A glutamate on the last helix of the target, PTS system transporter subunit IIB, stands out in this binding site: all three CDR loops of the starting nanobody meet around it.

Target sequence: MNKKIVAVCESERSLNSLKMAANDLGFDLVYEIQENDNIKNELSIYDIEDASIVLFVTSDSIESIEKIDRFIDREFYEVDPKYIIEDAKSIVSEILIDLN

Starting nanobody: QVQLQESGGGLVQPGGSLRLSCAASGFTFSDVAMSWVRQAPGEGREWVSSIFSIGSKTYYADSVKGRFTIARDNVKNTLYLLMDSLKSDDTAVYYCARGVGFRRDTNSPYWGQGTQVTVSS

Predicted structure:
């Protein structure tokens, strides 16, 4: 079974790093981008419910995430975008190990 | 059962150094990432540093990068935090935790009782 990660990213740069990691590691990635209180490519409720894990790639705390109540019952990780930009593959690999 | 016990805290002047230790048992220490988190009085938990099981990669919060060093000894099942150039803002109870520390703790309830670090002039 492929793991599915849904991500809330604050930038295209961190999202692109996650896309490369998804390709390299073979997990499914569904995402949205939140910039300045705007949501691009908003995740559906079905995407969120189907996810193995939710990943917030944001500099701010999760309290500042728009429509955070969509995730109220979901297990999640928060990671500063700079670490994802630097080496998304290593971070996601370790998160996937931690889930098991 | 999982047990984590932190030690090495104390009172130190600004600019000083401390080495924290965390003795781990009840799980295969080498198979998992380990983290340090801290909690100052009246505040939530703040992630400090993590060391991964794969490749022993290390990550640090901006507030401590360049001053703190995380290390692990997989033979002794011990996690370390070497703290240099300590500041008053570093005053907190420091906890070691099993797992990647980025996570809001819904699946990793295992952290120790903590060790107090106090930095005062």
């Amino acid at each position: 079974m492929n793991k599915k990660i849904v991500a809330v990213c604050e930038s295209e740069r961190s999202l692109n790093s996650l896309k490369m990691a998804a390709n390299d590691l073979g997990f499914d990635l569904v995402y949205e981008i939140q910039e300045n209180d705007n949501i691009k490519n908003e995740l559906s409720i079905y995407d969120i419910e189907d996810a193995s894990i939710v990943l917030f790639v944001t500099s701010d705390s999760i309290e500042s995430i728009e429509k955070i109540d969509r995730f109220i019952d979901r297990e999640f990780y928060e990671v500063d975008p700079k670490y994802i930009i630097e080496d998304a593959k290593s971070i996601v690999s370790e998160i996937l190990i931690d889930l098991n | 059962q999982v047990q984590l016990q932190e030690s090495g805290g104390g009172l130190v002047q600004p600019g000083g150094s401390l080495r924290l230790s965390c003795a781990a048992s009840g799980f295969t220490f080498s198979d998992v990432a380990m983290s340090w988190v801290r909690q100052a009085p009246g505040e939530g938990r703040e992630w400090v540093s993590s060391i991964f099981s794969i490749g022993s990669k290390t990550y640090y919060a901006d507030s401590v990068k360049g001053r703190f060093t995380i290390a692990r000894d997989n033979v002794k099942n011990t996690l370390y935090l070497l703290m240099d150039s300590l500041k008053s803002d570093d005053t907190a109870v420091y906890y070691c935790a099993r797992g990647v520390g980025f996570r809001r703790d819904t699946n990793s309830p295992y952290w120790g009782q903590g060790t107090q670090v106090t930095v005062s002039s």

That glutamate is E94, with residues numbered sequentially along each chain and not by an antibody scheme. All structures and binding effects described here are computed, and none has been measured. Each variant makes one swap in the template, the best design so far, and swaps always refer to nanobody residues.

What happens when Y59F removes a hydroxyl from CDR2?

Result: The variant is inferior by the score. In the template, Y59 rests against target Y83 and I91. Phenylalanine keeps the ring, which suggests that the hydroxyl matters, but the variant cannot be placed reliably enough to show why.

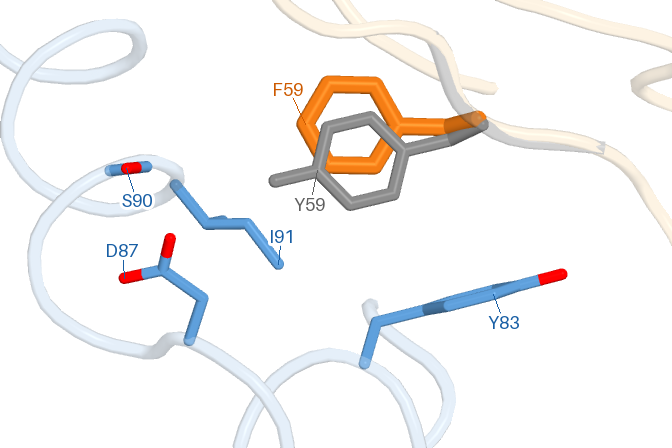
Y59F laid onto the template's pose, with the old side chain gray, the new one orange, and target Y83, D87, S90 and I91 blue. In every panel, a dashed line is a polar contact in that particular model; the text follows the consensus of the predictions, so the two can differ.

How does V100N, in CDR3, fare?

Result: It is predicted to be deleterious. The valine lies against target Y77 and E94, whereas the asparagine variant has no dependable pose. A polar amide is probably harder to bury there than a small hydrocarbon.

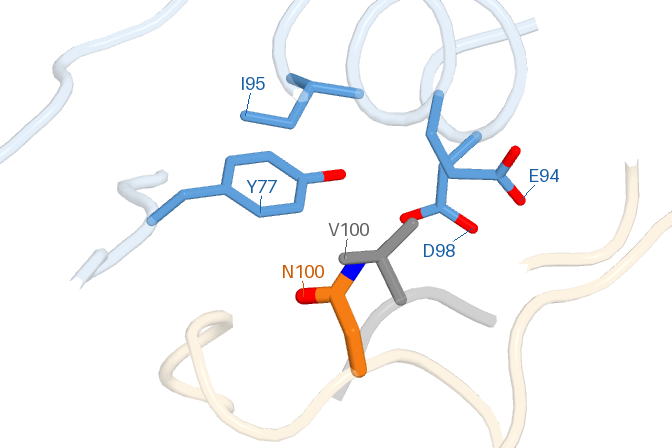
V100N beside target Y77, E94, I95 and D98.

What does R104F, trading a CDR3 charge for a ring, do?

Result: The prediction is neutral, and the template stays. Both side chains lean on target F76, so either seems able to cover that ring. Binder F102 adds a contact with target E78, to no evident advantage.

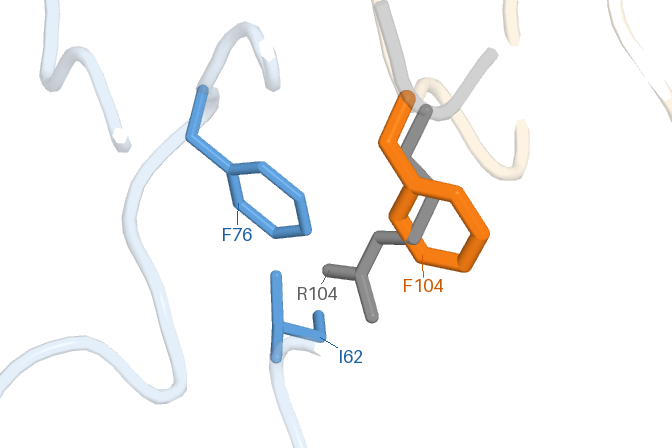
R104F with target I62 and F76.

What if G55R gives a CDR2 glycine a long side chain?

Result: This variant is superior by the score and becomes the template. Glycine has no steady contact, and arginine only grazes target S90, while binder I54 gains packing against target S93. The benefit may therefore be indirect, through the way the loop sits.

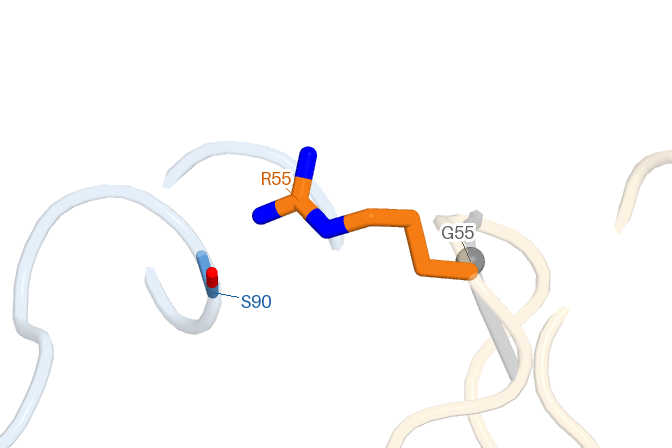
G55R near target S90.

How does an arginine do in CDR1, as V32R?

Result: The swap is predicted to be beneficial and is carried forward. Valine hardly reaches target E94, but arginine hydrogen-bonds to the backbone of target I97 and N100. Its length and charge plausibly suit the exposed carbonyls at a helix end, outweighing a lost hydrogen bond between binder N107 and target F76.

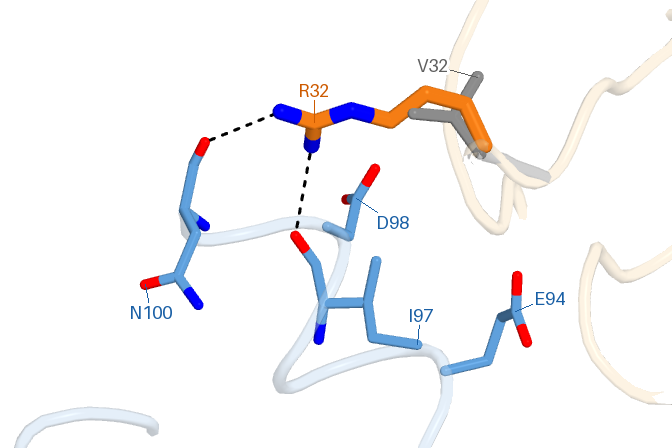
V32R with target E94, I97, D98 and N100.

What comes of deleting a CDR3 side chain with D105G?

Result: The score is about level, so the swap is not kept. Neither residue holds a steady target contact. Binder R103 gains packing on target E78, and binder N107 recovers its bond to the target F76 backbone, without a net gain.

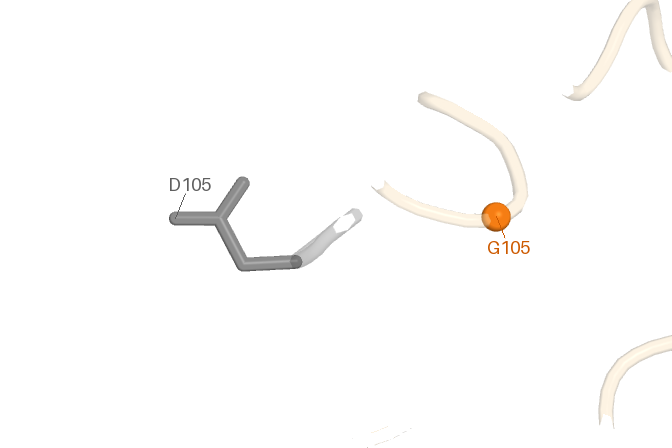
D105G, with the old binder laid onto the new pose and no target residue close enough to draw.

Back in CDR2, what does Y59H do?

Result: It is far inferior by the score. Tyrosine's packing on target Y83 and I91 gives way to an uncertain pose. Histidine's smaller, more polar ring is probably a poor match for this hydrophobic patch.

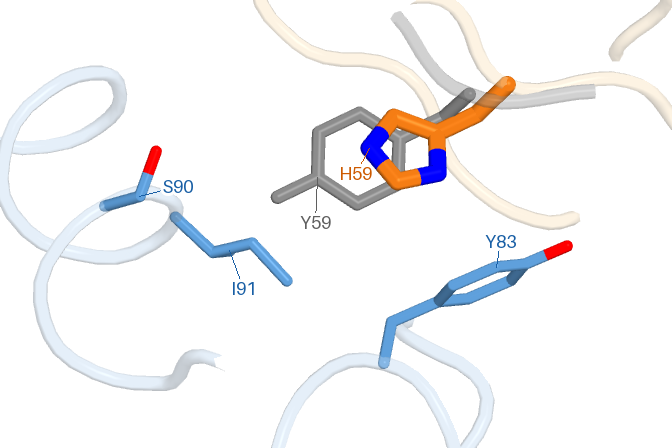
Y59H beside target Y83, S90 and I91.

And what about Y59A, which leaves only a methyl group?

Result: The prediction is strongly deleterious, again without a trustworthy pose. Alanine is presumably too short to span target Y83 and I91. Taken together, the swaps here suggest that both ring and hydroxyl count, with phenylalanine the least costly substitute.

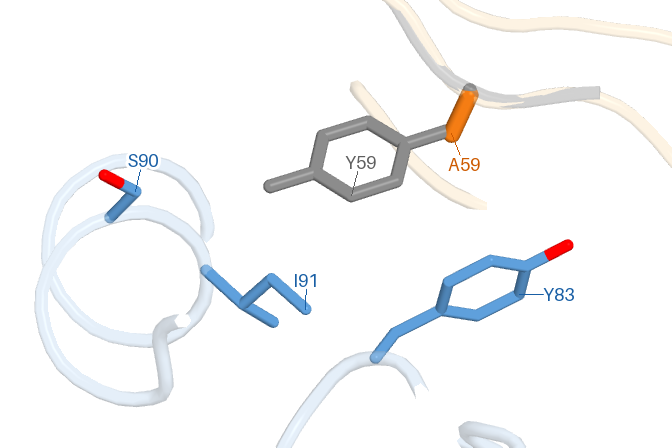
Y59A laid onto the template's pose, with target Y83, S90 and I91.

How does the design respond to D31V in CDR1?

Result: The variant is markedly inferior by the score. Aspartate and valine alike only brush target I97, and binder F52 loses its contact with target S90. These small changes do not explain so large an effect.

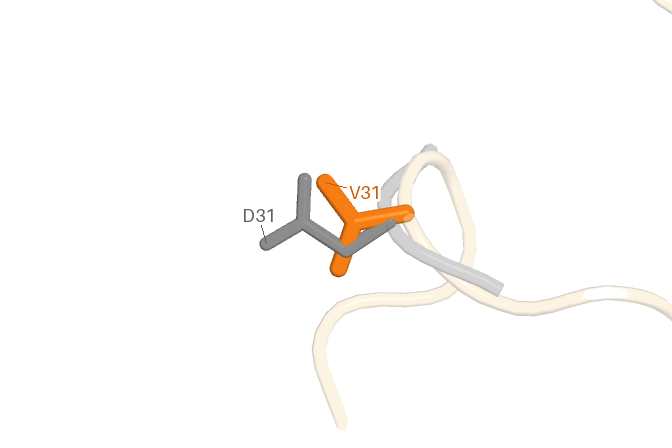
D31V, with no target residue near enough to be shown.

What follows when A33V enlarges a CDR1 side chain?

Result: The swap is predicted to be highly deleterious. Alanine sits against target E94 and hydrogen-bonds to it through its own backbone. With valine the complex has no reliable pose, perhaps because a branched side chain crowds this close approach.

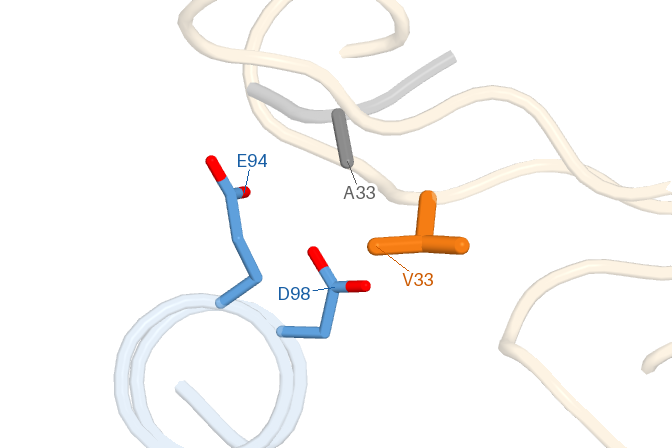
A33V with target E94 and D98.

What is the effect of R104N in CDR3?

Result: It is predicted to be neutral, and arginine stays. In the current template, R104 forms a salt bridge with target E63, while asparagine rests on target F76 instead. With phenylalanine also neutral, this position appears tolerant.

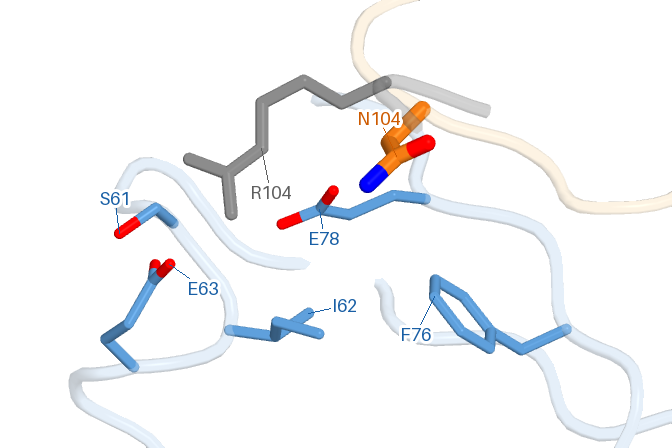
R104N among target S61, I62, E63, F76 and E78.

How does D105A, next along the loop, compare?

Result: It is superior by the score and joins the template. Where aspartate has no lasting contact, alanine packs against target Y77. Binder R103 also gains a hydrogen bond to target T58, plus packing and a backbone-to-backbone bond with target E78. Since glycine is neutral here, the methyl group or its restraint on the loop probably matters more than losing the charge.

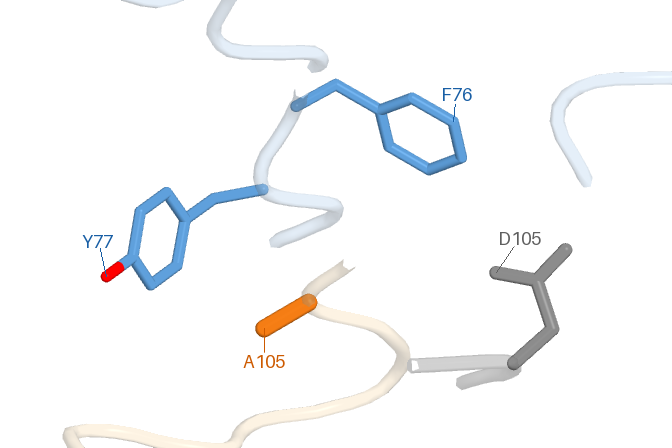
D105A near target F76 and Y77, with the old binder laid onto the new pose.

What happens when T106N exchanges one polar CDR3 residue for another?

Result: The predicted effect is deleterious. Threonine lies against target F76 and bonds to its backbone through both main chain and side chain. Asparagine keeps no steady contact, suggesting that threonine's geometry matters beyond polarity alone.

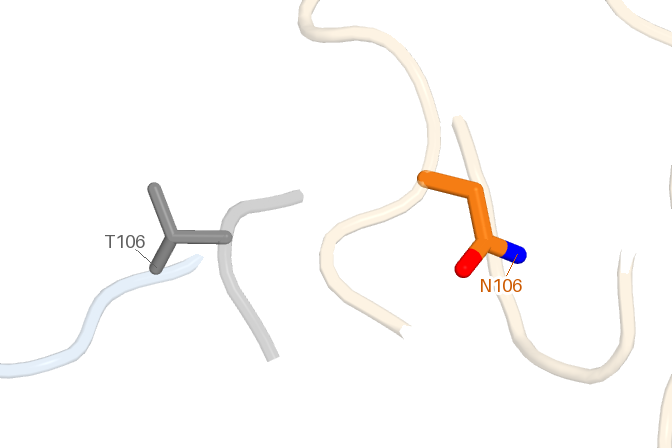
T106N, with the old binder laid onto the new pose and no target residue within drawing range.

How does A33N, which puts an amide into CDR1, turn out?

Result: By the score, this variant is far inferior. Alanine's packing and backbone hydrogen bond hold it close to target E94, whereas the asparagine variant cannot be positioned with any certainty. Since a polar and a nonpolar replacement both fare badly, size is the likely problem.

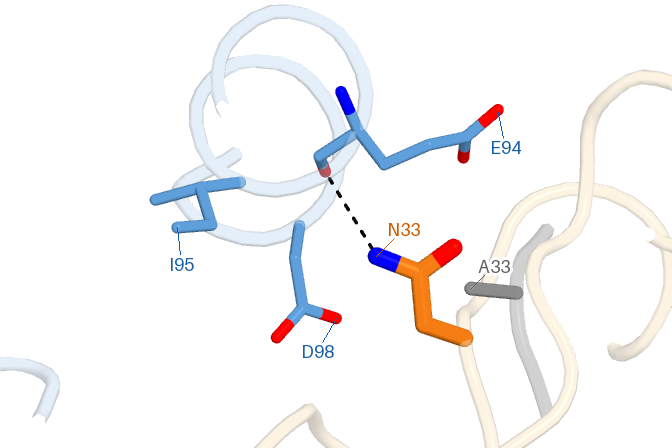
A33N beside target E94, I95 and D98.

What does N107V do, replacing a CDR3 amide with a hydrocarbon?

Result: It is predicted to be beneficial, and the template takes it up. Asparagine touches and hydrogen-bonds to target Y77, and its backbone bonds to target E75. Valine gives up those bonds but nestles among target E75, Y77, D98 and L99, while binder T106 gains contact with target E75. Broader packing seems to be worth more here than the polar bonds.

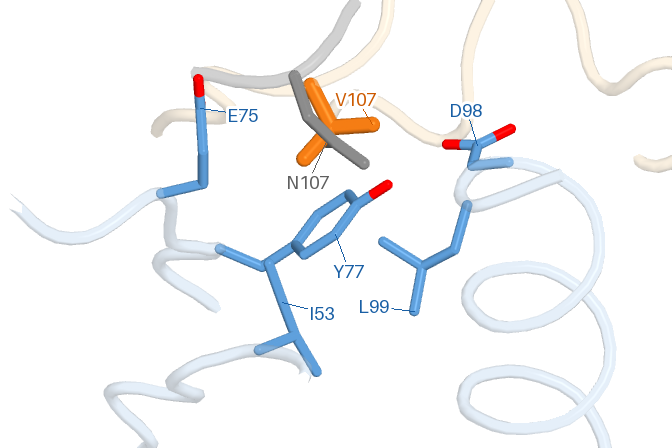
N107V among target I53, E75, Y77, D98 and L99.

What if F52G takes an aromatic ring out of CDR2?

Result: A strongly deleterious effect is predicted. Phenylalanine covers target S90, I91 and E94, while glycine scarcely reaches E94. Other contacts go too: binder R32 loses its bond to the target D98 backbone, binder A33 its bond to target E94, and binder W47 its packing against target Y83. The ring probably helps seat the surrounding interface.

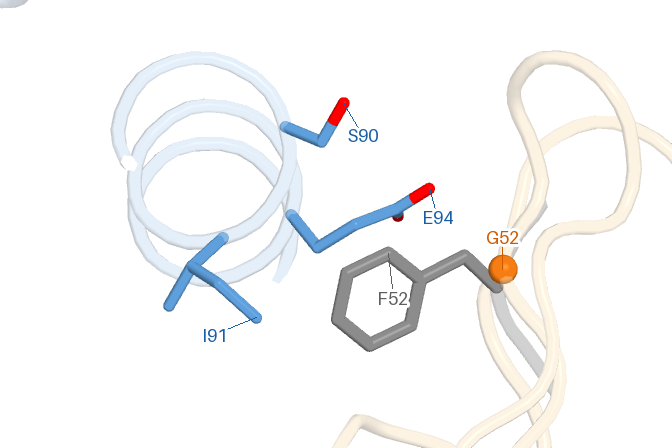
F52G with target S90, I91 and E94.

How does I54N, a polar side chain of similar size in CDR2, compare?

Result: The variant is inferior by the score. Isoleucine rests on target S93 and I97, with its backbone bonded to target E94, but asparagine only skims E94. Binder R32 gains packing on target I97 yet loses its bond to the target D98 backbone, and binder A33 no longer packs against target E94. A nonpolar side chain appears to keep the loop settled on the helix.

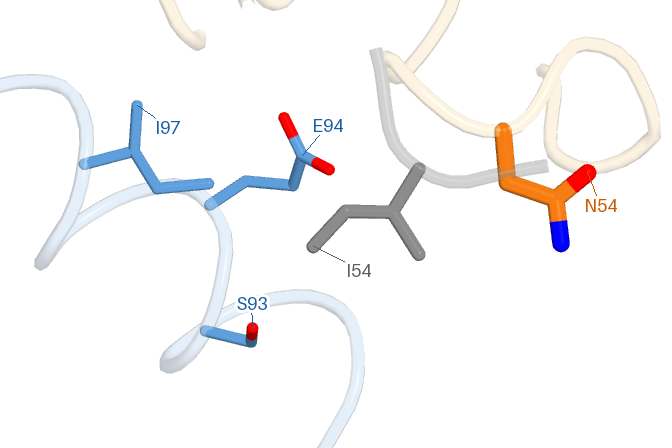
I54N near target S93, E94 and I97.

The best design overall carries V32R+G55R+D105A+N107V. It is far superior to the start by the score, and its interface is predicted with confidence.

Final nanobody: QVQLQESGGGLVQPGGSLRLSCAASGFTFSDRAMSWVRQAPGEGREWVSSIFSIRSKTYYADSVKGRFTIARDNVKNTLYLLMDSLKSDDTAVYYCARGVGFRRATVSPYWGQGTQVTVSS

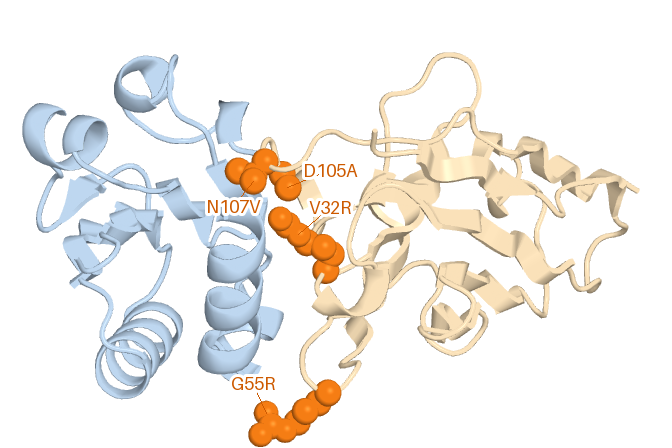
The whole final complex, with the target pale blue, the binder pale orange and the side chains that differ from the start as orange spheres.

What, then, does this target want from a binder? The predictions favor a close fit around target E94, with a small alanine at binder position 33, an aromatic ring at 52 and nonpolar side chains at 54 and 100. They also favor a tyrosine at binder position 59 over target Y83 and I91, and an arginine at 32 to reach the backbone at the helix end. Arginine at binder position 55 helps as well, perhaps indirectly.

Along the target strand bearing F76 and Y77, the preferred CDR3 residues are compact: alanine at 105, threonine at 106 for its hydrogen bonds, and valine at 107. Binder position 104 accepts quite different side chains. On the binder, the predictions argue against enlarging A33, stripping the ring from F52, replacing Y59, putting asparagine at 54, 100 or 106 and, for reasons the contacts leave unclear, putting valine at 31.